User: My starting design is a 79-residue minibinder against a HEAT repeat domain-containing protein from Bacteroides graminisolvens. How does it sit?

Target: MNWIASEDEFTQICGYLTIARLLMKKGAMDDSAANELLDQAMTAVLAGSYNVRNAAGLALRKFMEHSEEQCFQVCRLVEELENSKDEREQYLYTLVRDVASTF

Starting design: SLAIFEDDEFLEKLLEAVDVYEAEDTPDEKLEALKEFVNNSDLTEEQRKFLNGFIKAIEENKGDISFLALFSAGKKALN

Predicted structure:
């Protein structure tokens, strides 16, 4: 699947939904794969199309929901965004804090 | 053409639909669970067409179909 490098918006959406499914079922990723996913999903939330942003945001939410440890990992990555004036950075920060509030 | 994905609630329903499908053991049970989910869900006309594409693809492939092929069938069902 070329969802990461795809110019096709639909293929990108399918890729993120597939990842969200994997996270819901097992959640187990080695650290290298998890870091690559986080980097790609956060980039898509900040700079992708709105439809890709939504799918990437869902994948990120499922990553965080898997465990409190994974949620705190993401919290540390976005903590400097709390007071950002950028609309997309505030969206990402709010998404992360919303999930964190459930722990 | 991809406007149905602007609805975050529908994205959650797509994941739930796959869960409902995968939770059953036999192909017939999987299909019935998915059909029931679609019938009981509060969906727009386009969202329902998309998920009916899933059902059709599963029926044609006897339940051995990739995630991407399901989504492709859903997109095709939108016309």

Expert: Its opening loop, helix 1 and helix 4 lie against the target's helices. They cover a nonpolar patch around target Phe10, Ile13, Leu17 and Leu58, while acidic side chains pair with target Arg21, Arg61 and Lys62. All structures and binding effects here are computed, not measured.

User: The first round makes F5Y, E22Q, F71Q and K75I. Binder Phe5 touches target Phe10, Ile13 and Asn51, and binder Glu22 pairs with target Arg21. Binder Phe71 covers target Cys14 and Leu17, and binder Lys75 meets target Phe10. Good idea or bad idea for binding?

Expert: Bad idea; predicted binding drops sharply, and no reliable pose emerges. Added polarity over the nonpolar patch may be responsible, but the edits can't be separated.

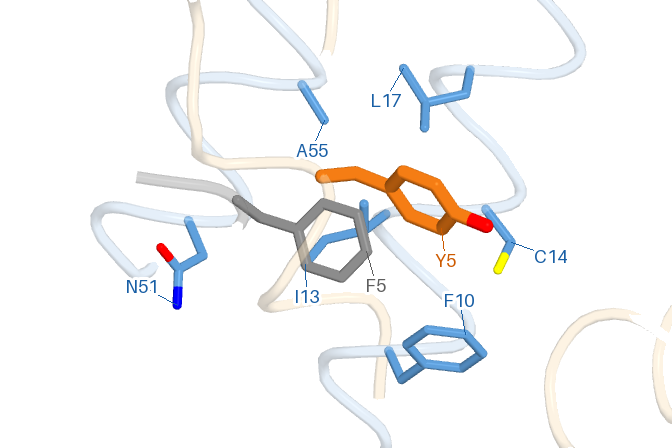
F5Y overlaid on the earlier pose near target Phe10 and Ile13, with the old side chain gray, the new one orange and target residues blue. Throughout, dashed lines are the polar contacts of just the one model drawn; the text goes by what most predictions agree on, which may be fewer bonds.

User: Phe67, in binder helix 4, rests on target Leu17, Thr18 and Arg21. Does F67D strengthen the binder's hold?

Expert: No, modelled binding gets weaker, and the placement becomes uncertain. A carboxylate probably suits target Leu17 poorly, even with an arginine nearby.

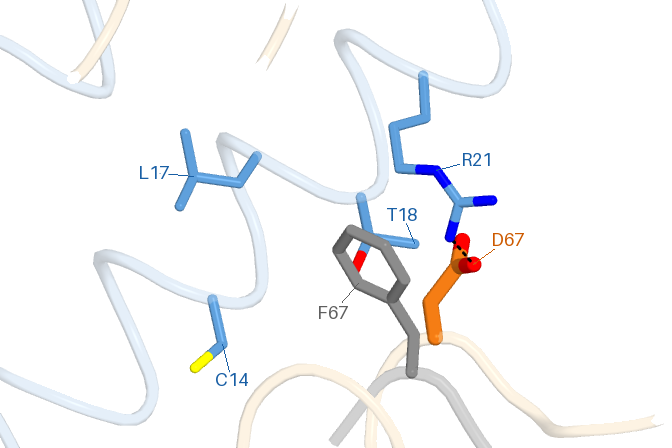
F67D beside target Leu17, Thr18 and Arg21.

User: In helix 1, binder Asp8 grazes target Asn54 and Tyr91, while binder Glu12 touches target Leu58 and pairs with Arg61 and Lys62. True or false: D8E with E12R would favor binding.

Expert: False; predicted binding is about the same, so the start remains the incumbent. Binder Glu8 meets target Asn54 and hydrogen-bonds to Tyr91, while binder Arg12 loses the salt bridges and puts positive charge near target Arg61. The effects may cancel, or both may be small.

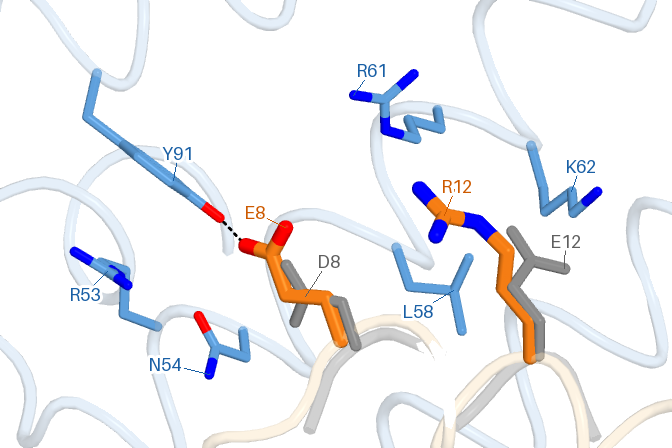
D8E and E12R with target Asn54, Arg61, Lys62 and Tyr91.

User: The binder loop's Glu6 makes backbone hydrogen bonds to target Asn51 and Asn54. Pick the word for binding with E6N: stronger or weaker?

Expert: Much stronger in the prediction, making this the incumbent. Binder Asn6 keeps only the bond to target Asn54. Binder Leu2 trades its hydrogen bond to target Asn51 for packing, binder Phe5 leaves that residue, and binder Leu11 reaches target Ala55. The loop may settle better, though the contacts don't explain so large a gain.

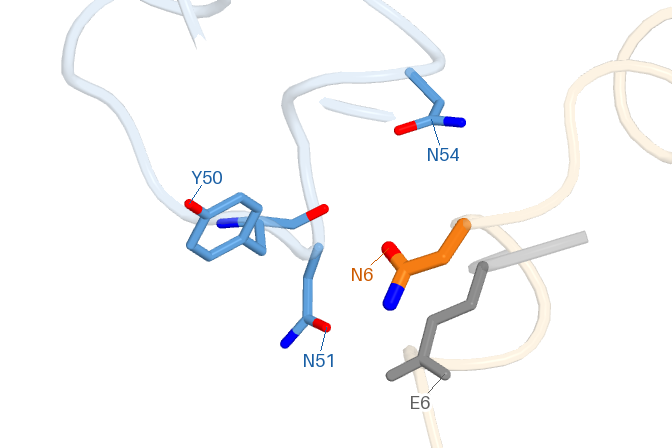
E6N near target Tyr50, Asn51 and Asn54.

User: Binder Phe67 now lies on target Leu17 and Thr18, and binder Leu68 on target Trp3 and Cys14. F67I with L68V: good idea or bad?

Expert: Good idea; predicted affinity rises, and both edits carry forward. Binder Ile67 only brushes target Arg21, and binder Val68 keeps target Trp3. Binder Asp8 gains packing on target Asn54, though other contacts are lost. Smaller side chains might let helix 4 seat more comfortably.

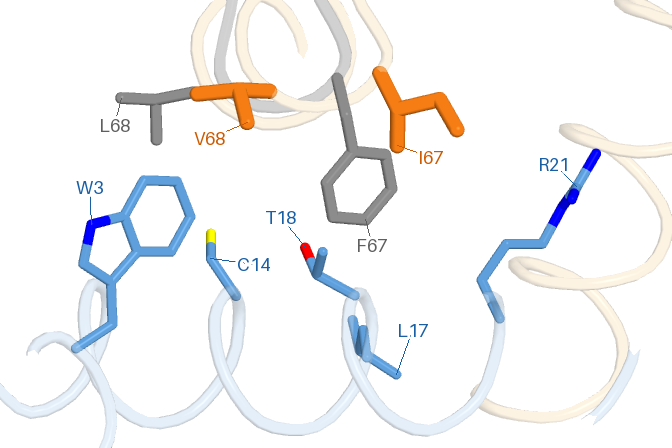
F67I and L68V with target Trp3, Cys14, Leu17 and Arg21.

User: Binder Phe5 sits against target Phe10 and Ile13, and binder Lys75 against that same Phe10. Does F5L with K75W strengthen the hold?

Expert: No, computed binding gets far weaker, without a dependable pose. Removing one ring or adding a bulkier one could upset the fit around target Phe10.

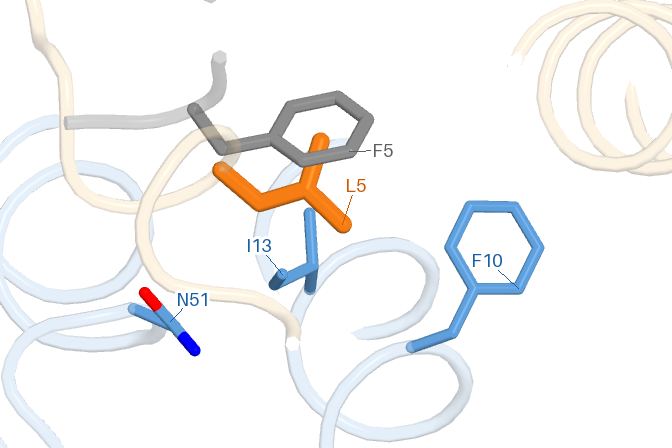
F5L overlaid on the earlier pose near target Phe10 and Ile13.

User: Take that same binder Phe5 alone. True or false: relative to the incumbent, F5Q would favor binding.

Expert: False; it is predicted to disfavor binding heavily. The pose is unresolved, but a polar amide probably cannot replace the ring against target Phe10 and Ile13.

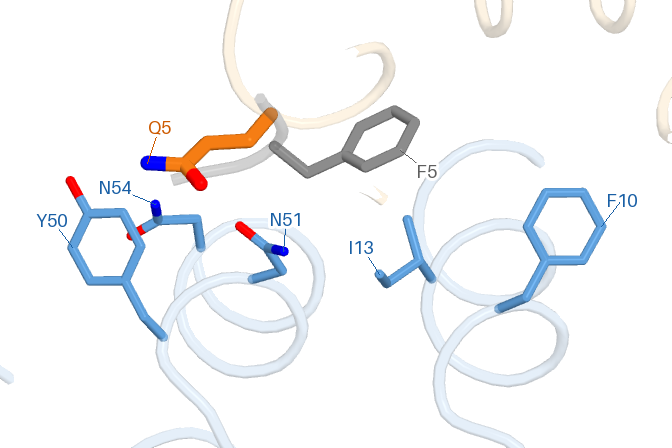
F5Q beside target Phe10, Ile13 and Asn51.

User: This round combines L15A, V18I, N39D and V68L. Binder Leu15 touches target Met24 and Leu58, binder Val18 meets target Arg21, and binder Val68 meets target Trp3. Asn39, in binder helix 2, has no lasting contact. Stronger or weaker?

Expert: Far weaker, as modelled, with no trustworthy placement. Alanine could leave a hollow where the leucine sits, although no edit is isolated.

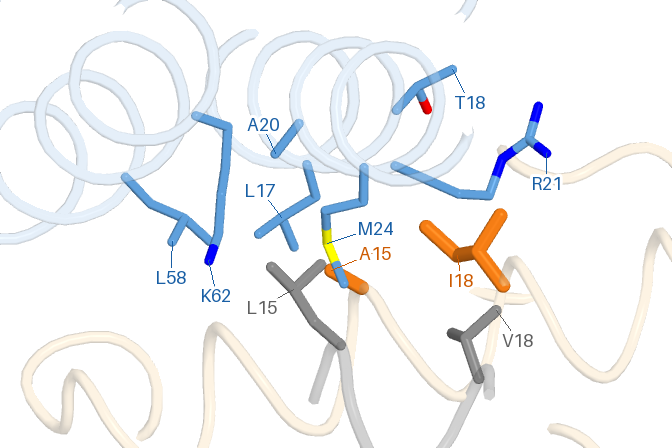
L15A and V18I with target Arg21, Met24 and Leu58.

User: Binder Phe71 covers target Cys14 and Leu17. F71M: good idea or bad?

Expert: Good idea; expected affinity rises, giving a new incumbent. Binder Met71 keeps both contacts and adds target Phe10. A flexible nonpolar chain probably follows this surface better than a rigid ring.

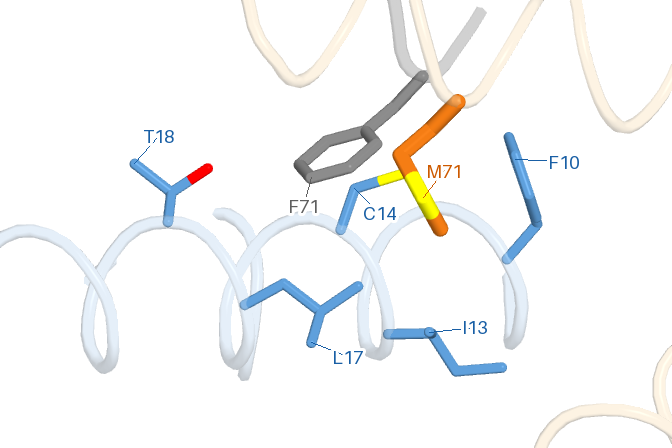
F71M with target Phe10, Cys14 and Leu17.

User: Binder Leu11 touches target Asn54 and Ala55, and binder Glu22 pairs with target Arg21. Binder Ala69 has no stable contact, and binder Ser72 skims target Phe10. Do L11M, E22Y, A69G and S72N strengthen the hold?

Expert: Yes, they strengthen predicted binding, and all are kept. Binder Met11 adds target Leu58, while binder Tyr22 lies against target Arg21, which binder Val18 largely leaves. Binder Leu14 and Leu15 gain target Leu17, and the latter also gains target Ala20. Contacts at binder positions 69 and 72 are unchanged, so broader helix 1 packing is a plausible reason.

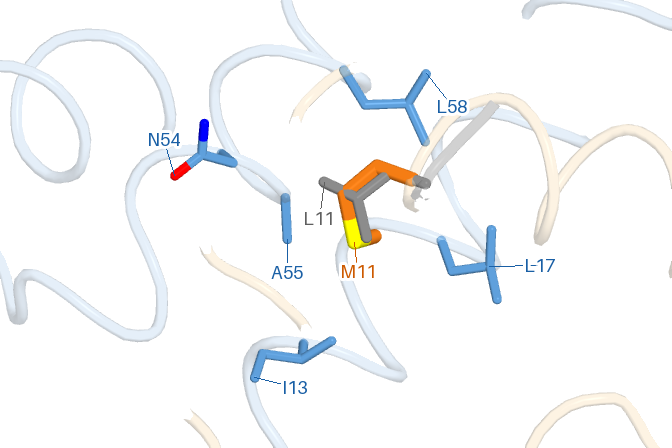
L11M near target Asn54, Ala55 and Leu58.

User: Binder Leu15 now nestles among target Leu17, Ala20, Arg21, Met24, Leu58 and Lys62. Binder Met71 covers target Phe10, Cys14 and Leu17. True or false: L15Q with M71I would favor binding.

Expert: False; the pair strongly disfavors computed binding, leaving no clear pose. Burying an amide may be costly, and branched isoleucine may lack methionine's reach.

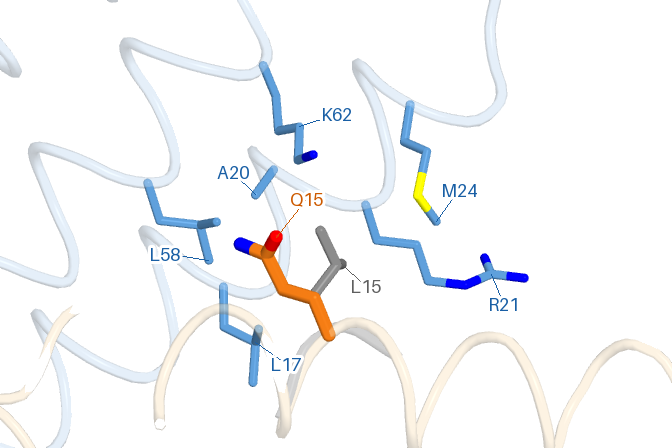
L15Q overlaid on the earlier pose among target Ala20, Met24 and Leu58.

User: Next come A3F, F5Y, D8E and Y22D. Binder Ala3 grazes target Asn51, and binder Phe5 contacts target Phe10 and Ile13. Binder Asp8 hydrogen-bonds to target Asn54 and Tyr91, and binder Tyr22 leans on target Arg21. Stronger or weaker?

Expert: Much weaker, by prediction. Binder Phe3 finds no steady partner, while binder Tyr5 adds target Asn51 and a backbone bond to Asn54. Binder Glu8 loses its hydrogen bond to target Asn54, and binder Asp22 pairs with target Arg21 and Lys25. Some helix 1 contacts disappear and may outweigh the gains, but the cause is unclear.

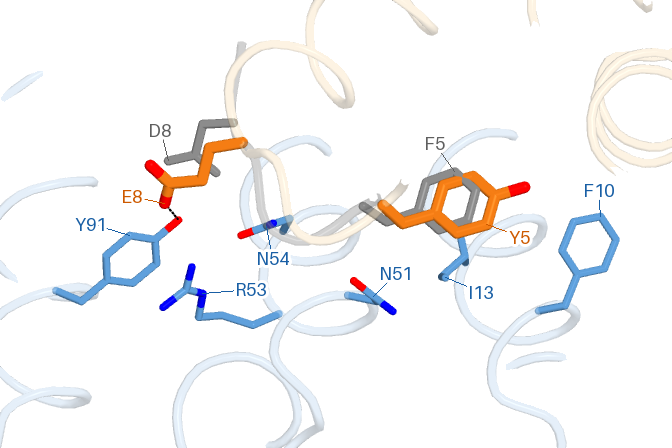
D8E and F5Y with target Phe10, Ile13, Asn54 and Tyr91.

User: Binder Glu12 still pairs with target Arg61 and Lys62, and binder Ile67 now rests on target Leu17, Thr18 and Arg21. Binder Val18 skims target Leu17 and Arg21, and binder Asn72 skims target Phe10. E12D, V18F, I67Y and N72Y: good idea or bad?

Expert: Bad idea; modelled binding falls steeply. Binder Asp12 keeps only target Arg61. Binder Phe18 and Tyr72 meet target Arg21 and Phe10 respectively, and binder Tyr67 shifts to target Trp3 and Cys14. Binder Asp19 loses target Met24 and Lys25, suggesting that the added rings displace the helices.

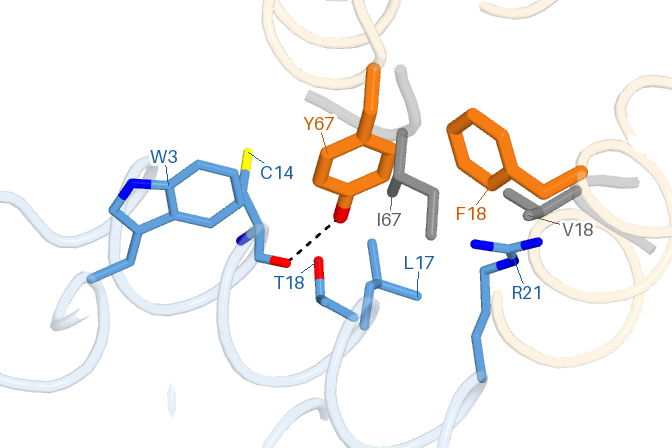
I67Y and V18F with target Trp3, Cys14 and Arg21.

User: Back to binder Leu15, in its pocket by target Ala20, Met24 and Leu58. Does L15H alone strengthen the hold?

Expert: No, predicted binding gets far weaker, with no settled pose. The pocket likely needs nonpolar bulk, which also fits the rounds containing alanine and glutamine there.

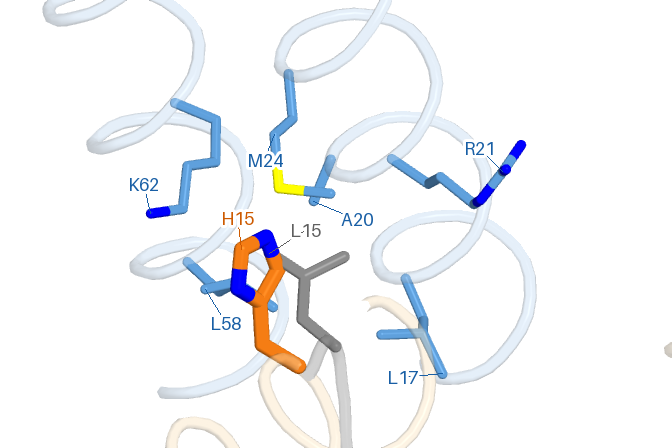
L15H overlaid on the earlier pose among target Ala20, Met24 and Leu58.

User: Binder Leu2 touches target Glu9, Phe10 and Asn51, and binder Asn6 now meets target Tyr50. Binder Glu12 retains its salt bridges, and binder Leu14 contacts target Leu17. True or false: L2I, N6S, E12M and L14K would favor binding.

Expert: False; they are expected to disfavor it greatly, and no placement is convincing. Charge beside target Leu17 or a disturbed binder loop could each contribute.

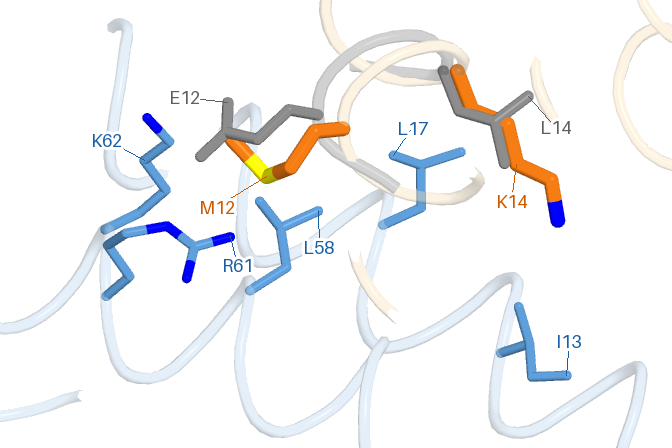
E12M and L14K overlaid on the earlier pose near target Leu17, Leu58 and Arg61.

User: E12L alone replaces the binder glutamate that touches target Leu58 and pairs with Arg61 and Lys62. Stronger or weaker?

Expert: Neither; predicted binding is about equal, and the incumbent stays. Binder Leu12 keeps target Leu58 without the salt bridges, so they may add little, or nonpolar packing may compensate.

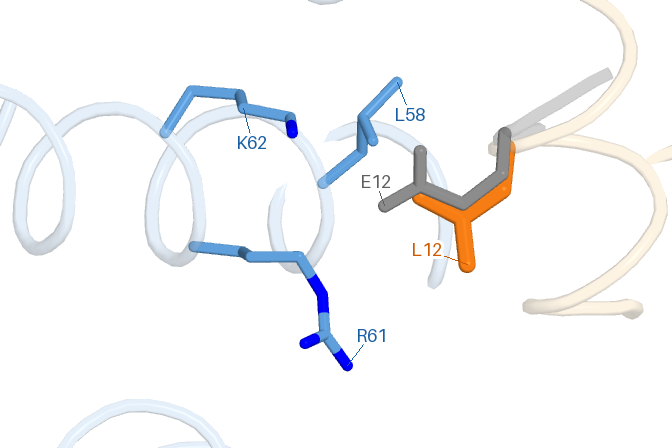
E12L beside target Leu58, Arg61 and Lys62.

User: Binder Asn6 touches target Tyr50, and binder Ile67 covers target Leu17, Thr18 and Arg21. N6P with I67V: good idea or bad?

Expert: Bad idea; computed binding drops a long way, and the pose is uncertain. Proline may distort the loop, while valine offers less packing surface.

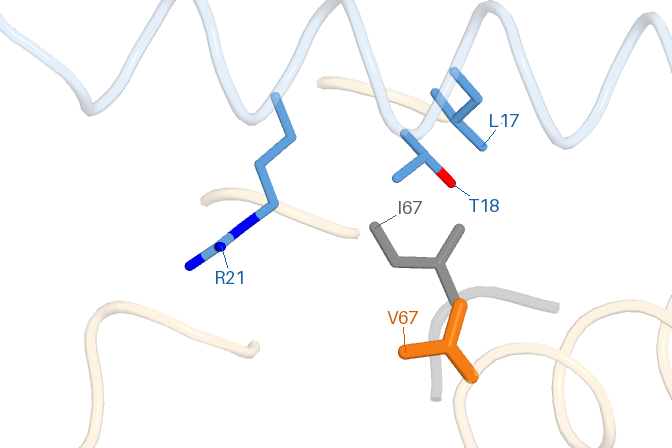
I67V overlaid on the earlier pose near target Leu17, Thr18 and Arg21.

User: Which design comes out best?

Expert: The one carrying E6N, L11M, E22Y, F67I, L68V, A69G, F71M and S72N, which is predicted to bind far better than the start.

Final design: SLAIFNDDEFMEKLLEAVDVYYAEDTPDEKLEALKEFVNNSDLTEEQRKFLNGFIKAIEENKGDISIVGLMNAGKKALN

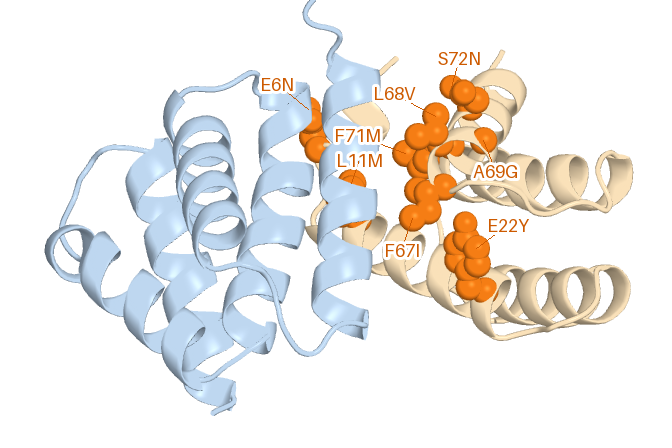
The final complex, with the target pale blue, the binder pale orange and side chains that differ from the start as orange spheres.

User: What does this target want from a binder?

Expert: The predictions favor well-fitted nonpolar packing. The clearest anchors are binder Phe5, against target Phe10 and Ile13, and binder Leu15, among target Ala20, Met24 and Leu58. Single edits also support neutral Asn6 in the binder's loop and flexible Met71 in its helix 4. Binder Ile67 and Val68 are favored as a pair, and Met11 and Tyr22 only within a larger group. Salt bridges at binder position 12 appear replaceable by leucine packing.

The predictions argue against polar replacements at binder positions 5 and 15, and against aspartate at 67. Less certainly, they discourage shrinking position 15, putting proline at 6 or crowding the interface with extra rings.